# Nanobody design against a GIY-YIG domain-containing protein

The target is a GIY-YIG domain-containing protein from the Parcubacteria group.

Target sequence: MAYLYILKTSKNTYYVGSTNDIEQRLSYHQSGKVKSTKDKLPVTLVFKEYYKTKAEAQLKEYKLKRWKSKRMLEGVIKQGPIVQNP

Starting nanobody, numbered sequentially along the chain: QVQLQESGGGLVQAGGSLRVSCAASGRTFRIDIFAWFRQAPGKEREFLAAMPPGGRRLYGDSVRGRFTISRDYAKNSVDLQLDGLRPEDTAVYYCAADTIGYLEVGLSEFLYWGQGTQVTVSS

Computed backbone of the complex, before any changes:
Amino acid sequence: MAYLYILKTSKNTYYVGSTNDIEQRLSYHQSGKVKSTKDKLPVTLVFKEYYKTKAEAQLKEYKLKRWKSKRMLEGVIKQGPIVQNP
Amino acid sequence: QVQLQESGGGLVQAGGSLRVSCAASGRTFRIDIFAWFRQAPGKEREFLAAMPPGGRRLYGDSVRGRFTISRDYAKNSVDLQLDGLRPEDTAVYYCAADTIGYLEVGLSEFLYWGQGTQVTVSS
Repeated sequence: MAYLYILKTSKNTYYVGSTNDIEQRLSYHQSGKVKSTKDKLPVTLVFKEYYKTKAEAQLKEYKLKRWKSKRMLEGVIKQGPIVQNP
Repeated sequence: QVQLQESGGGLVQAGGSLRVSCAASGRTFRIDIFAWFRQAPGKEREFLAAMPPGGRRLYGDSVRGRFTISRDYAKNSVDLQLDGLRPEDTAVYYCAADTIGYLEVGLSEFLYWGQGTQVTVSS
């Protein structure tokens, strides 16, 4: 059981990741323990998608990262489930 | 374009091994991800393994430790070694591939698929 997720940073950039525990991983980001997001806090969870295995979530993470397109990520976010109350 | 052709399926007894191969043709230099899936009658298609660039190897939980994905540069193919086979591994095994630069919003599957090769494991 795993999630692919996208965070929006305070600098209006996006971080794509995958995790078995979305709540723990988000807490890790917000506490400044992730090098790639610590200087861009706060972060907001803007997309989350469930996968049966960590490997599948990691593969989707790879596919999204290779797009290297902010516009395409925003398209995915608009069409997917919006995680929760901002 | 890219075409994929699987081979190496067949009948094997439980506990046995097979190697299935996926030969790619066409614009193969654009391929950046190879993957293997399988589908048994009446079941959903199951992810088995993938090999993105950089030598990483990703495996589904049900096959971790028994199956090994690899590339055969001499044959221009991506292989899946199936060890410790069980009757529940009986399925059609599919190769899939994606290419660099292709984008499809909402895509959860691969762009190119082979026709499949049957693997049957008898008890």

Every structure and outcome here is a computed prediction, and none is a laboratory measurement.

## The CDRs around target Y62

Step 1 makes P52L in CDR2 and E104R in CDR3. Binder P52 rests against target Y62, while E104 has no steady contact. Predicted binding is enhanced, and this mutant becomes the working design. L52 keeps the Y62 contact, and R104 forms a backbone hydrogen bond with target K63. Removing an acid may help beside target K63, only if it draws the loop into a better position, since charge alone would not suggest it. Neither substitution is tested alone.

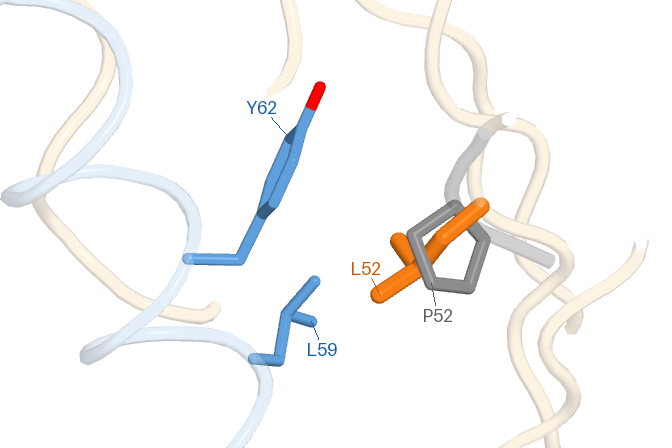
P52L beside target L59 and Y62, with the old side chain gray, the new one orange and target residues blue. These views use one predicted model apiece and draw its polar contacts as dashes; the discussion ignores those that don't recur across predictions.

Step 2 makes D32H in CDR1 and D98N in CDR3. Binder D32 hydrogen-bonds to target Y62 and forms a salt bridge with R66, while D98 bridges to target K63 and R66. The pair sharply reduces predicted binding and is dropped. The model finds no reliable placement for the nanobody, plausibly because two acids facing a basic patch disappear together.

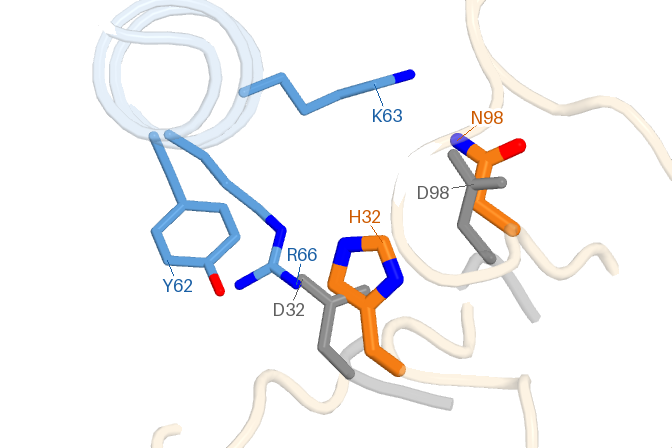
D32H and D98N with target Y62, K63 and R66.

Step 3 makes P53S and L58F in CDR2, with Y102H and L103S in CDR3. Binder P53 touches target Y62, and L58 covers target A55, Q58 and L59. Y102 grazes target R66 and W67, and L103 lies against W67 and M72. Following these changes, the target is expected to be bound about as well as before, so the working design stays. The pose shifts, and binder F58 retains target Q58 and L59. Both serines make little contact, which new contacts from binder H102 and I100 to target K63 may offset.

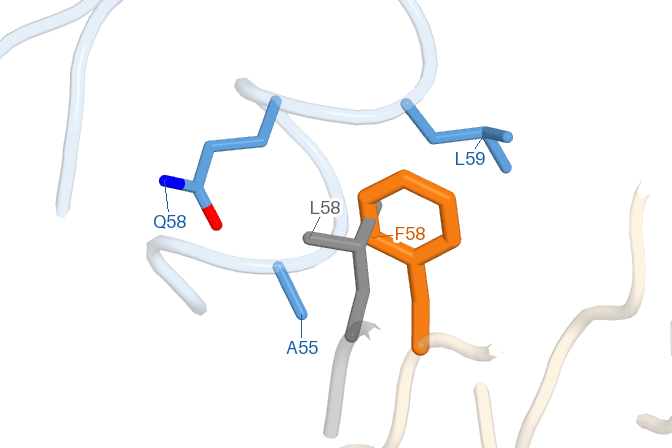
L58F with target A55, Q58 and L59.

Step 4 makes D32Y, P53M, L58M and G106Q. Binder D32 and P53 meet target Y62, D32 also pairs with R66, L58 covers the helix around target L59, and G106 makes a backbone hydrogen bond with target K63. Modelled binding is greatly diminished, and the mutant is discarded. No dependable pose emerges. Crowding from the larger side chains is one possible cause.

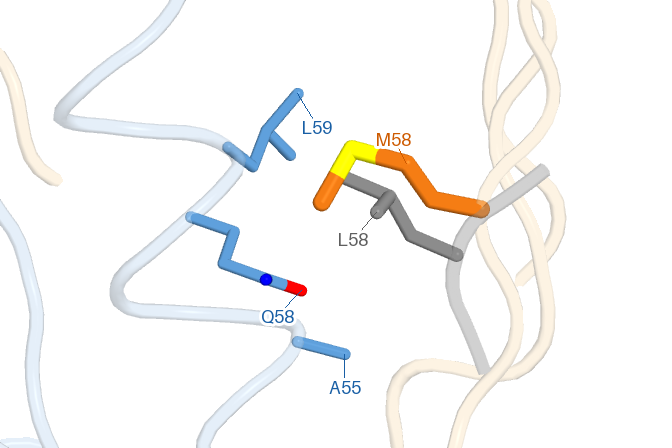
L58M with target A55, Q58 and L59.

## CDR3 along the target helix

Step 5 makes L107R and E109G. Binder L107 sits against target Y51, E56 and L59, and E109 brushes target K63. The pair leaves predicted binding about where it was and is not kept. R107 finds no steady partner, and in the shifted pose binder D32 loses its bonds to target Y62 and R66. A salt bridge from framework E44 to target K52 and new nonpolar contacts may compensate.

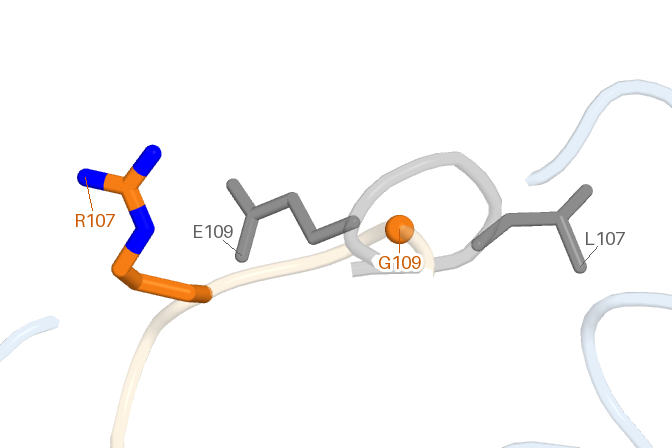
L107R and E109G, with the old binder laid onto the new pose and no target residue close enough to draw.

Step 6 makes D32N, T99Q, L103V and L107T. Binder D32 bonds to target Y62 and R66, and T99 has a backbone hydrogen bond with R66. L103 touches target W67 and M72, and L107 touches Y51, E56 and L59. Binding is predicted to match the working design, which is unchanged. The pose moves, N32 loses contact, and V103 settles among target K60, K63, L64 and W67. The acid at binder position 32 therefore looks dispensable, which casts some suspicion on D98N in step 2.

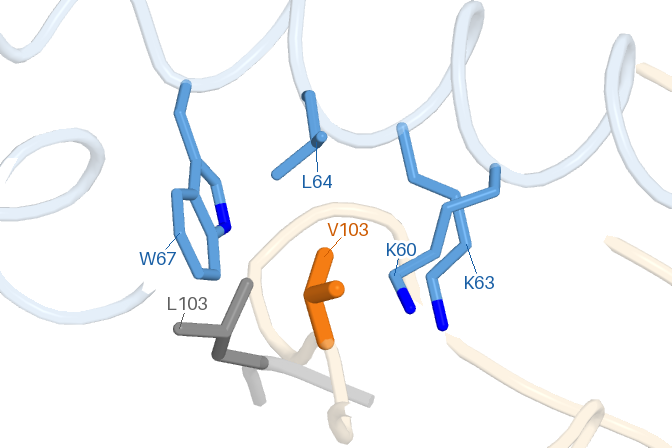
L103V with target K60, K63, L64 and W67, the old binder laid onto the new pose.

## CDR2 position 58 and the CDR3 loop

Step 7 makes L52P, L58Q, R104I and G106T. The two binder leucines cover target Y62 and the A55, Q58 and L59 patch, respectively, while R104 and G106 make backbone hydrogen bonds with target K63. Predicted binding falls steeply, and the set is rejected. The complex has no trustworthy pose. A polar glutamine may suit the nonpolar patch poorly, and β-branched residues may distort CDR3.

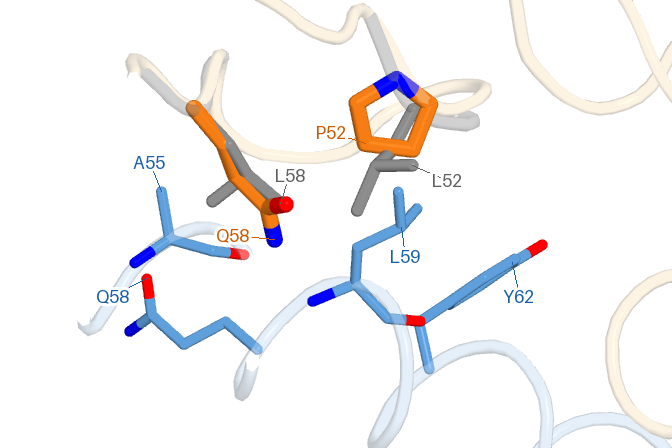
L58Q and L52P with target A55, Q58, L59 and Y62, the variant laid onto the earlier design's pose.

Step 8 makes L58T, Y102G, R104Y and S108F. Binder L58 lies on the helix at target L59, Y102 skims R66 and W67, R104 bonds to K63, and S108 has no steady contact. Together they greatly reduce computed binding, so none is carried forward. The model cannot place the binder reliably. Threonine offers less nonpolar surface than leucine, but the CDR3 substitutions could equally be responsible.

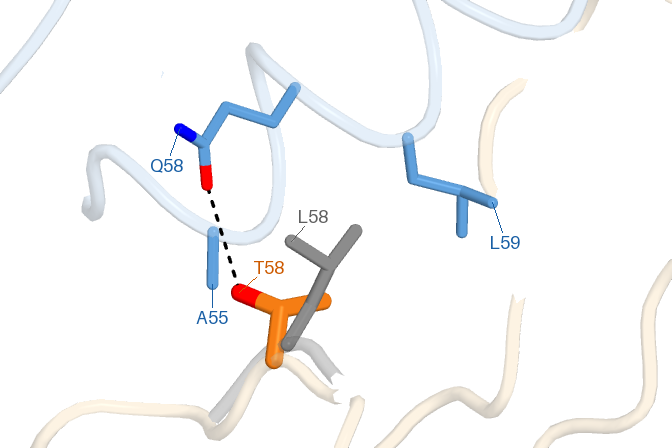
L58T with target A55, Q58 and L59.

Step 9 makes L58I and F110L. Binder L58 touches target A55, Q58 and L59, and F110 in CDR3 leans on target K63. The target is expected to be bound far more weakly than by the working design, which stays. No convincing pose remains, although both substitutions preserve hydrophobic character. Shape evidently matters at one or both sites, whether the branching at 58 or the ring at 110.

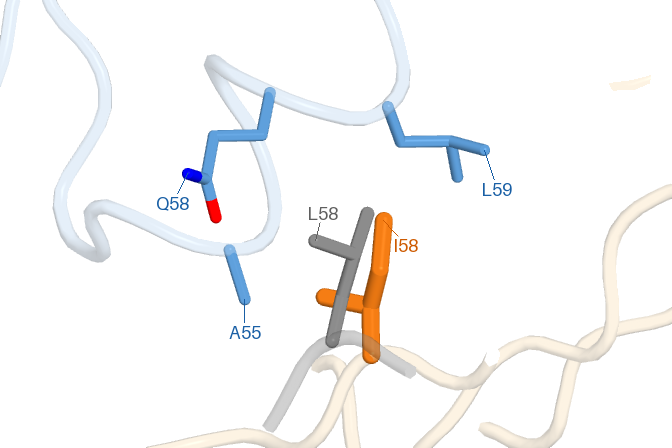
L58I with target A55, Q58 and L59.

Step 10 makes D32N, G55D, L107R and F110V. Binder D32 bonds to target Y62 and R66, and G55 in CDR2 has no steady contact. L107 meets target Y51, E56 and L59, and F110 meets K63. Predicted binding is severely diminished, and the mutant is dropped. Its placement is uncertain. D32N and L107R were each tolerated in other combinations, so G55D and F110V are the likelier causes.

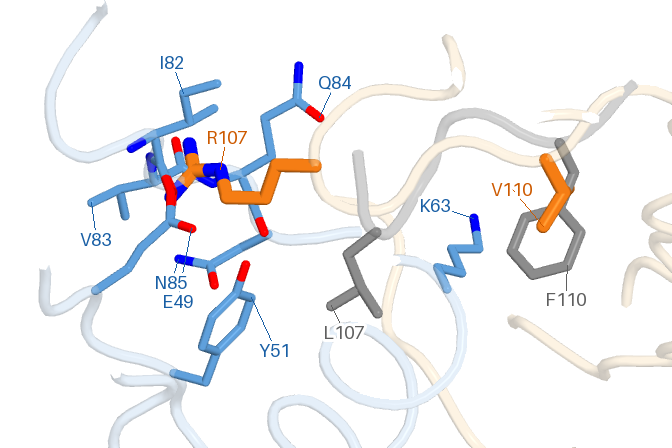
L107R and F110V with target residues including E49, Y51 and K63, the variant laid onto the earlier design's pose.

## CDR3 between target Y51 and W67

Step 11 makes T99L, G101T, L103R and L107S. Binder T99 has a backbone hydrogen bond with target R66, and G101 grazes W67. L103 lies on target W67 and M72, and L107 on Y51, E56 and L59. The set boosts predicted binding and gives the new working design. S107 keeps target Y51 and hydrogen-bonds to E56, as a small hydroxyl side chain can, while R103 touches M72. The pose shifts: binder I100 gains target Y62 and a backbone hydrogen bond with W67, E44 pairs with target K52, and D32 loses its bonds. The gain may come from this overall reseating.

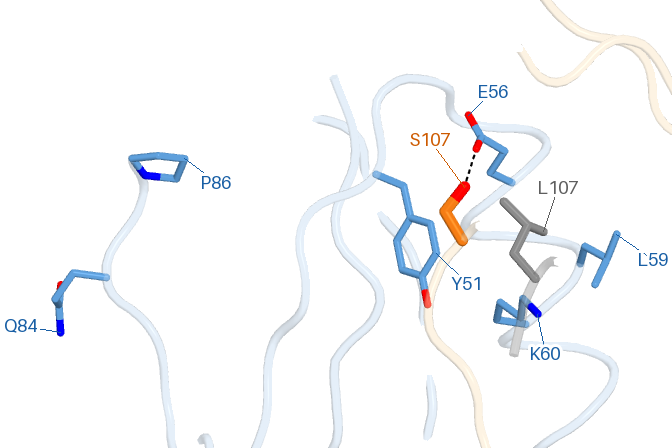
L107S with target residues including Y51, E56, L59 and K60.

Step 12 makes I100V, R103V, V105L and F110M. Binder I100 engages target Y62, R66 and W67, R103 touches M72, and F110 touches L59. V105 bonds through the backbone to target Y51 and contacts L64, W67 and V76. Binding is predicted to be weaker than the working design's, so the set is not kept. V100 retains only target R66, L105 moves to V76 and Q79, M110 has only a light contact, and S107 loses E56. These losses apparently outweigh V103's new contacts around target L64.

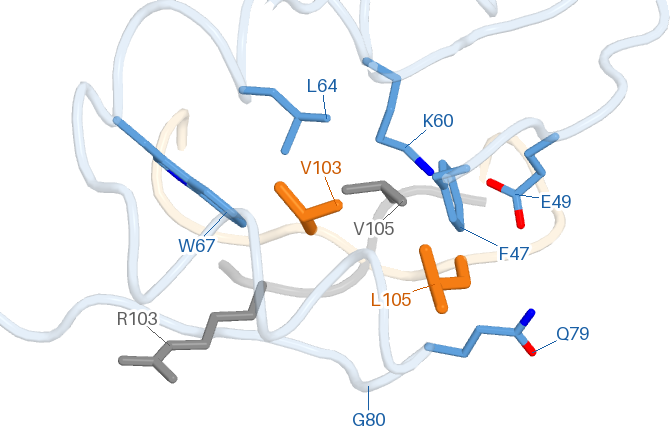
V105L and R103V with target residues including F47, K60, L64, W67 and Q79, the old binder laid onto the new pose.

Step 13 makes P53E, L58I, R104L and G106D. Binder P53 touches target Y62, L58 touches target Q58 and L59, and R104 and G106 make backbone hydrogen bonds with K63 and K60, respectively. Modelled binding is much diminished, and the mutant is discarded. In a shifted pose, E53 forms a salt bridge with target R66 and D106 bonds to K63. However, I58 loses target L59, I100 loses Y62, and L104 makes only glancing contact. The new polar bonds seemingly cannot replace the earlier fit.

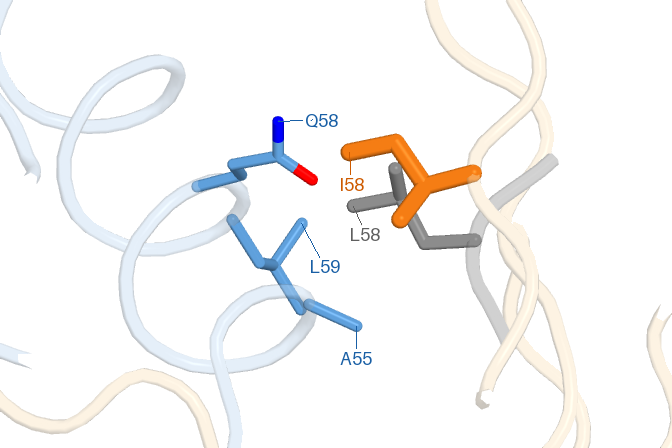
L58I with target A55, Q58 and L59.

Step 14 makes L52M and I100W. Binder L52 lies against target L59 and Y62, and I100 engages Y62, R66 and W67. The pair reduces predicted binding and is dropped. M52 keeps the same partners, but W100 only brushes target R66. The pose shifts, and binder Y102, R104 and V105 lose backbone hydrogen bonds. Tryptophan is probably too bulky here and displaces the loop.

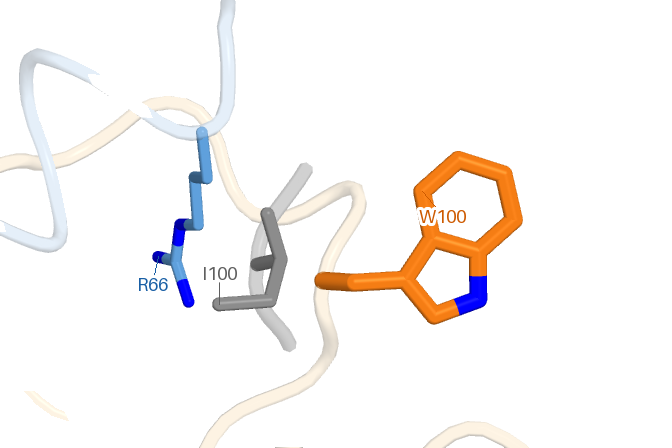
I100W with target R66, the old binder laid onto the new pose.

## CDR3 at the target's strands and K63

Step 15 makes Y59K in CDR2 and V105I in CDR3. Binder Y59 grazes target A55, while V105 contacts target L64, W67 and V76 and bonds to Y51. Following these substitutions, the target is expected to be bound better, and this becomes the working design. Binder K59 remains peripheral. I105 keeps target Y51, L64 and W67 and reaches target F47 in place of V76. Its extra carbon may fill this hydrophobic site better, though Y59K could also contribute.

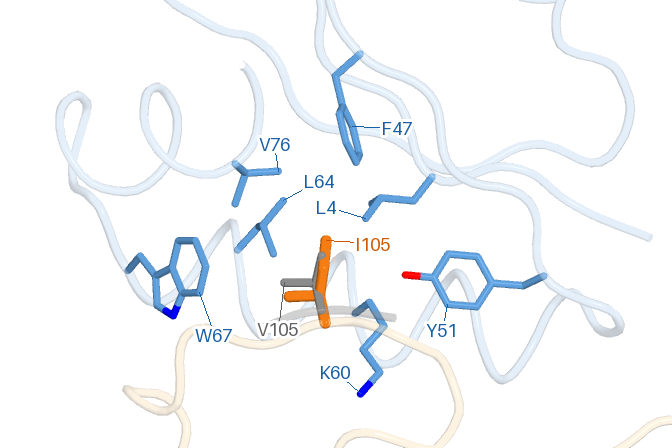
V105I with target residues including F47, Y51, L64, W67 and V76.

Step 16 makes R57T, Y102S, S108G and E109G. Binder R57 and S108 have no steady contacts, Y102 has a backbone hydrogen bond with target K63, and E109 skims target K60 and I82. Predicted binding is enhanced, and all four are carried forward. S102 adds a further hydrogen bond to target K63, while G109 and G106 gain backbone bonds with K60 and Y51, respectively. I105 loses target Y51, L64 and W67. Smaller residues may let the loop's backbone settle closer.

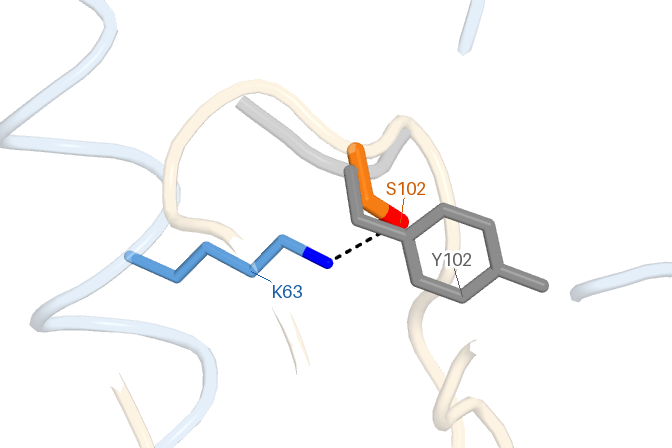
Y102S with target K63.

Step 17 makes T101L and G106L. Binder T101 lightly touches target W67 and M72, and G106 makes backbone hydrogen bonds with target Y51 and K60. The pair sharply reduces computed binding and is rejected. L101 gains firmer contact with M72, but L106 loses glycine's bonds, and S102 and S107 each lose a hydrogen bond. Position 106 probably has little room for a side chain.

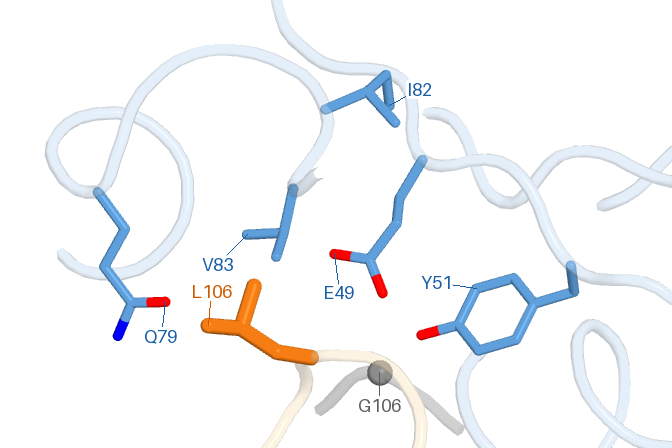
G106L with target E49, Y51, Q79, I82 and V83.

## The complete interface

The best design comes from step 16 and combines the substitutions of steps 1, 11, 15 and 16. It is predicted to bind far better than the start, with a confidently modelled interface.

Final sequence: QVQLQESGGGLVQAGGSLRVSCAASGRTFRIDIFAWFRQAPGKEREFLAAMLPGGRTLKGDSVRGRFTISRDYAKNSVDLQLDGLRPEDTAVYYCAADLITSRRIGSGGFLYWGQGTQVTVSS

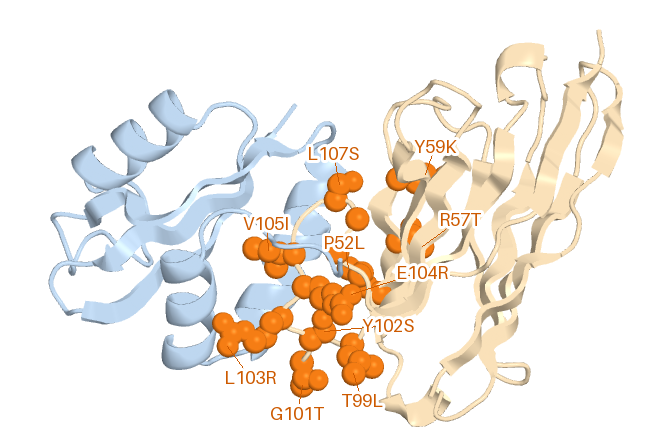
The final complex, with the target pale blue, the binder pale orange and side chains that differ from the start as orange spheres.

The predictions favor nonpolar cover for target L59 and Y62, supplied by binder I33, A50, L52, P53, L58, I100 and F110. Leucine looks safest at 58, where only phenylalanine appears in a tolerated alternative. Every variant replacing I100 or F110 fares worse. Framework F47 covers target A55 and E56, and binder I105 supplies a branched hydrophobic side chain for target F47 and V76.

Around this core, the predictions favor acids at binder 44 and 98 for target K52 and K63, and serines at 102 and 107 for target K63 and E56. CDR3 also relies on backbone hydrogen bonds, with R104 meeting target K63 and glycines at 106 and 109 meeting K60.

The changes to avoid are any side chain at binder 106, bulk at 100, loss of the ring at 110, hydrophobic replacements for R104, and neutralizing D32 and D98 together. Every step changes several residues at once, so these preferences are inferences from combinations.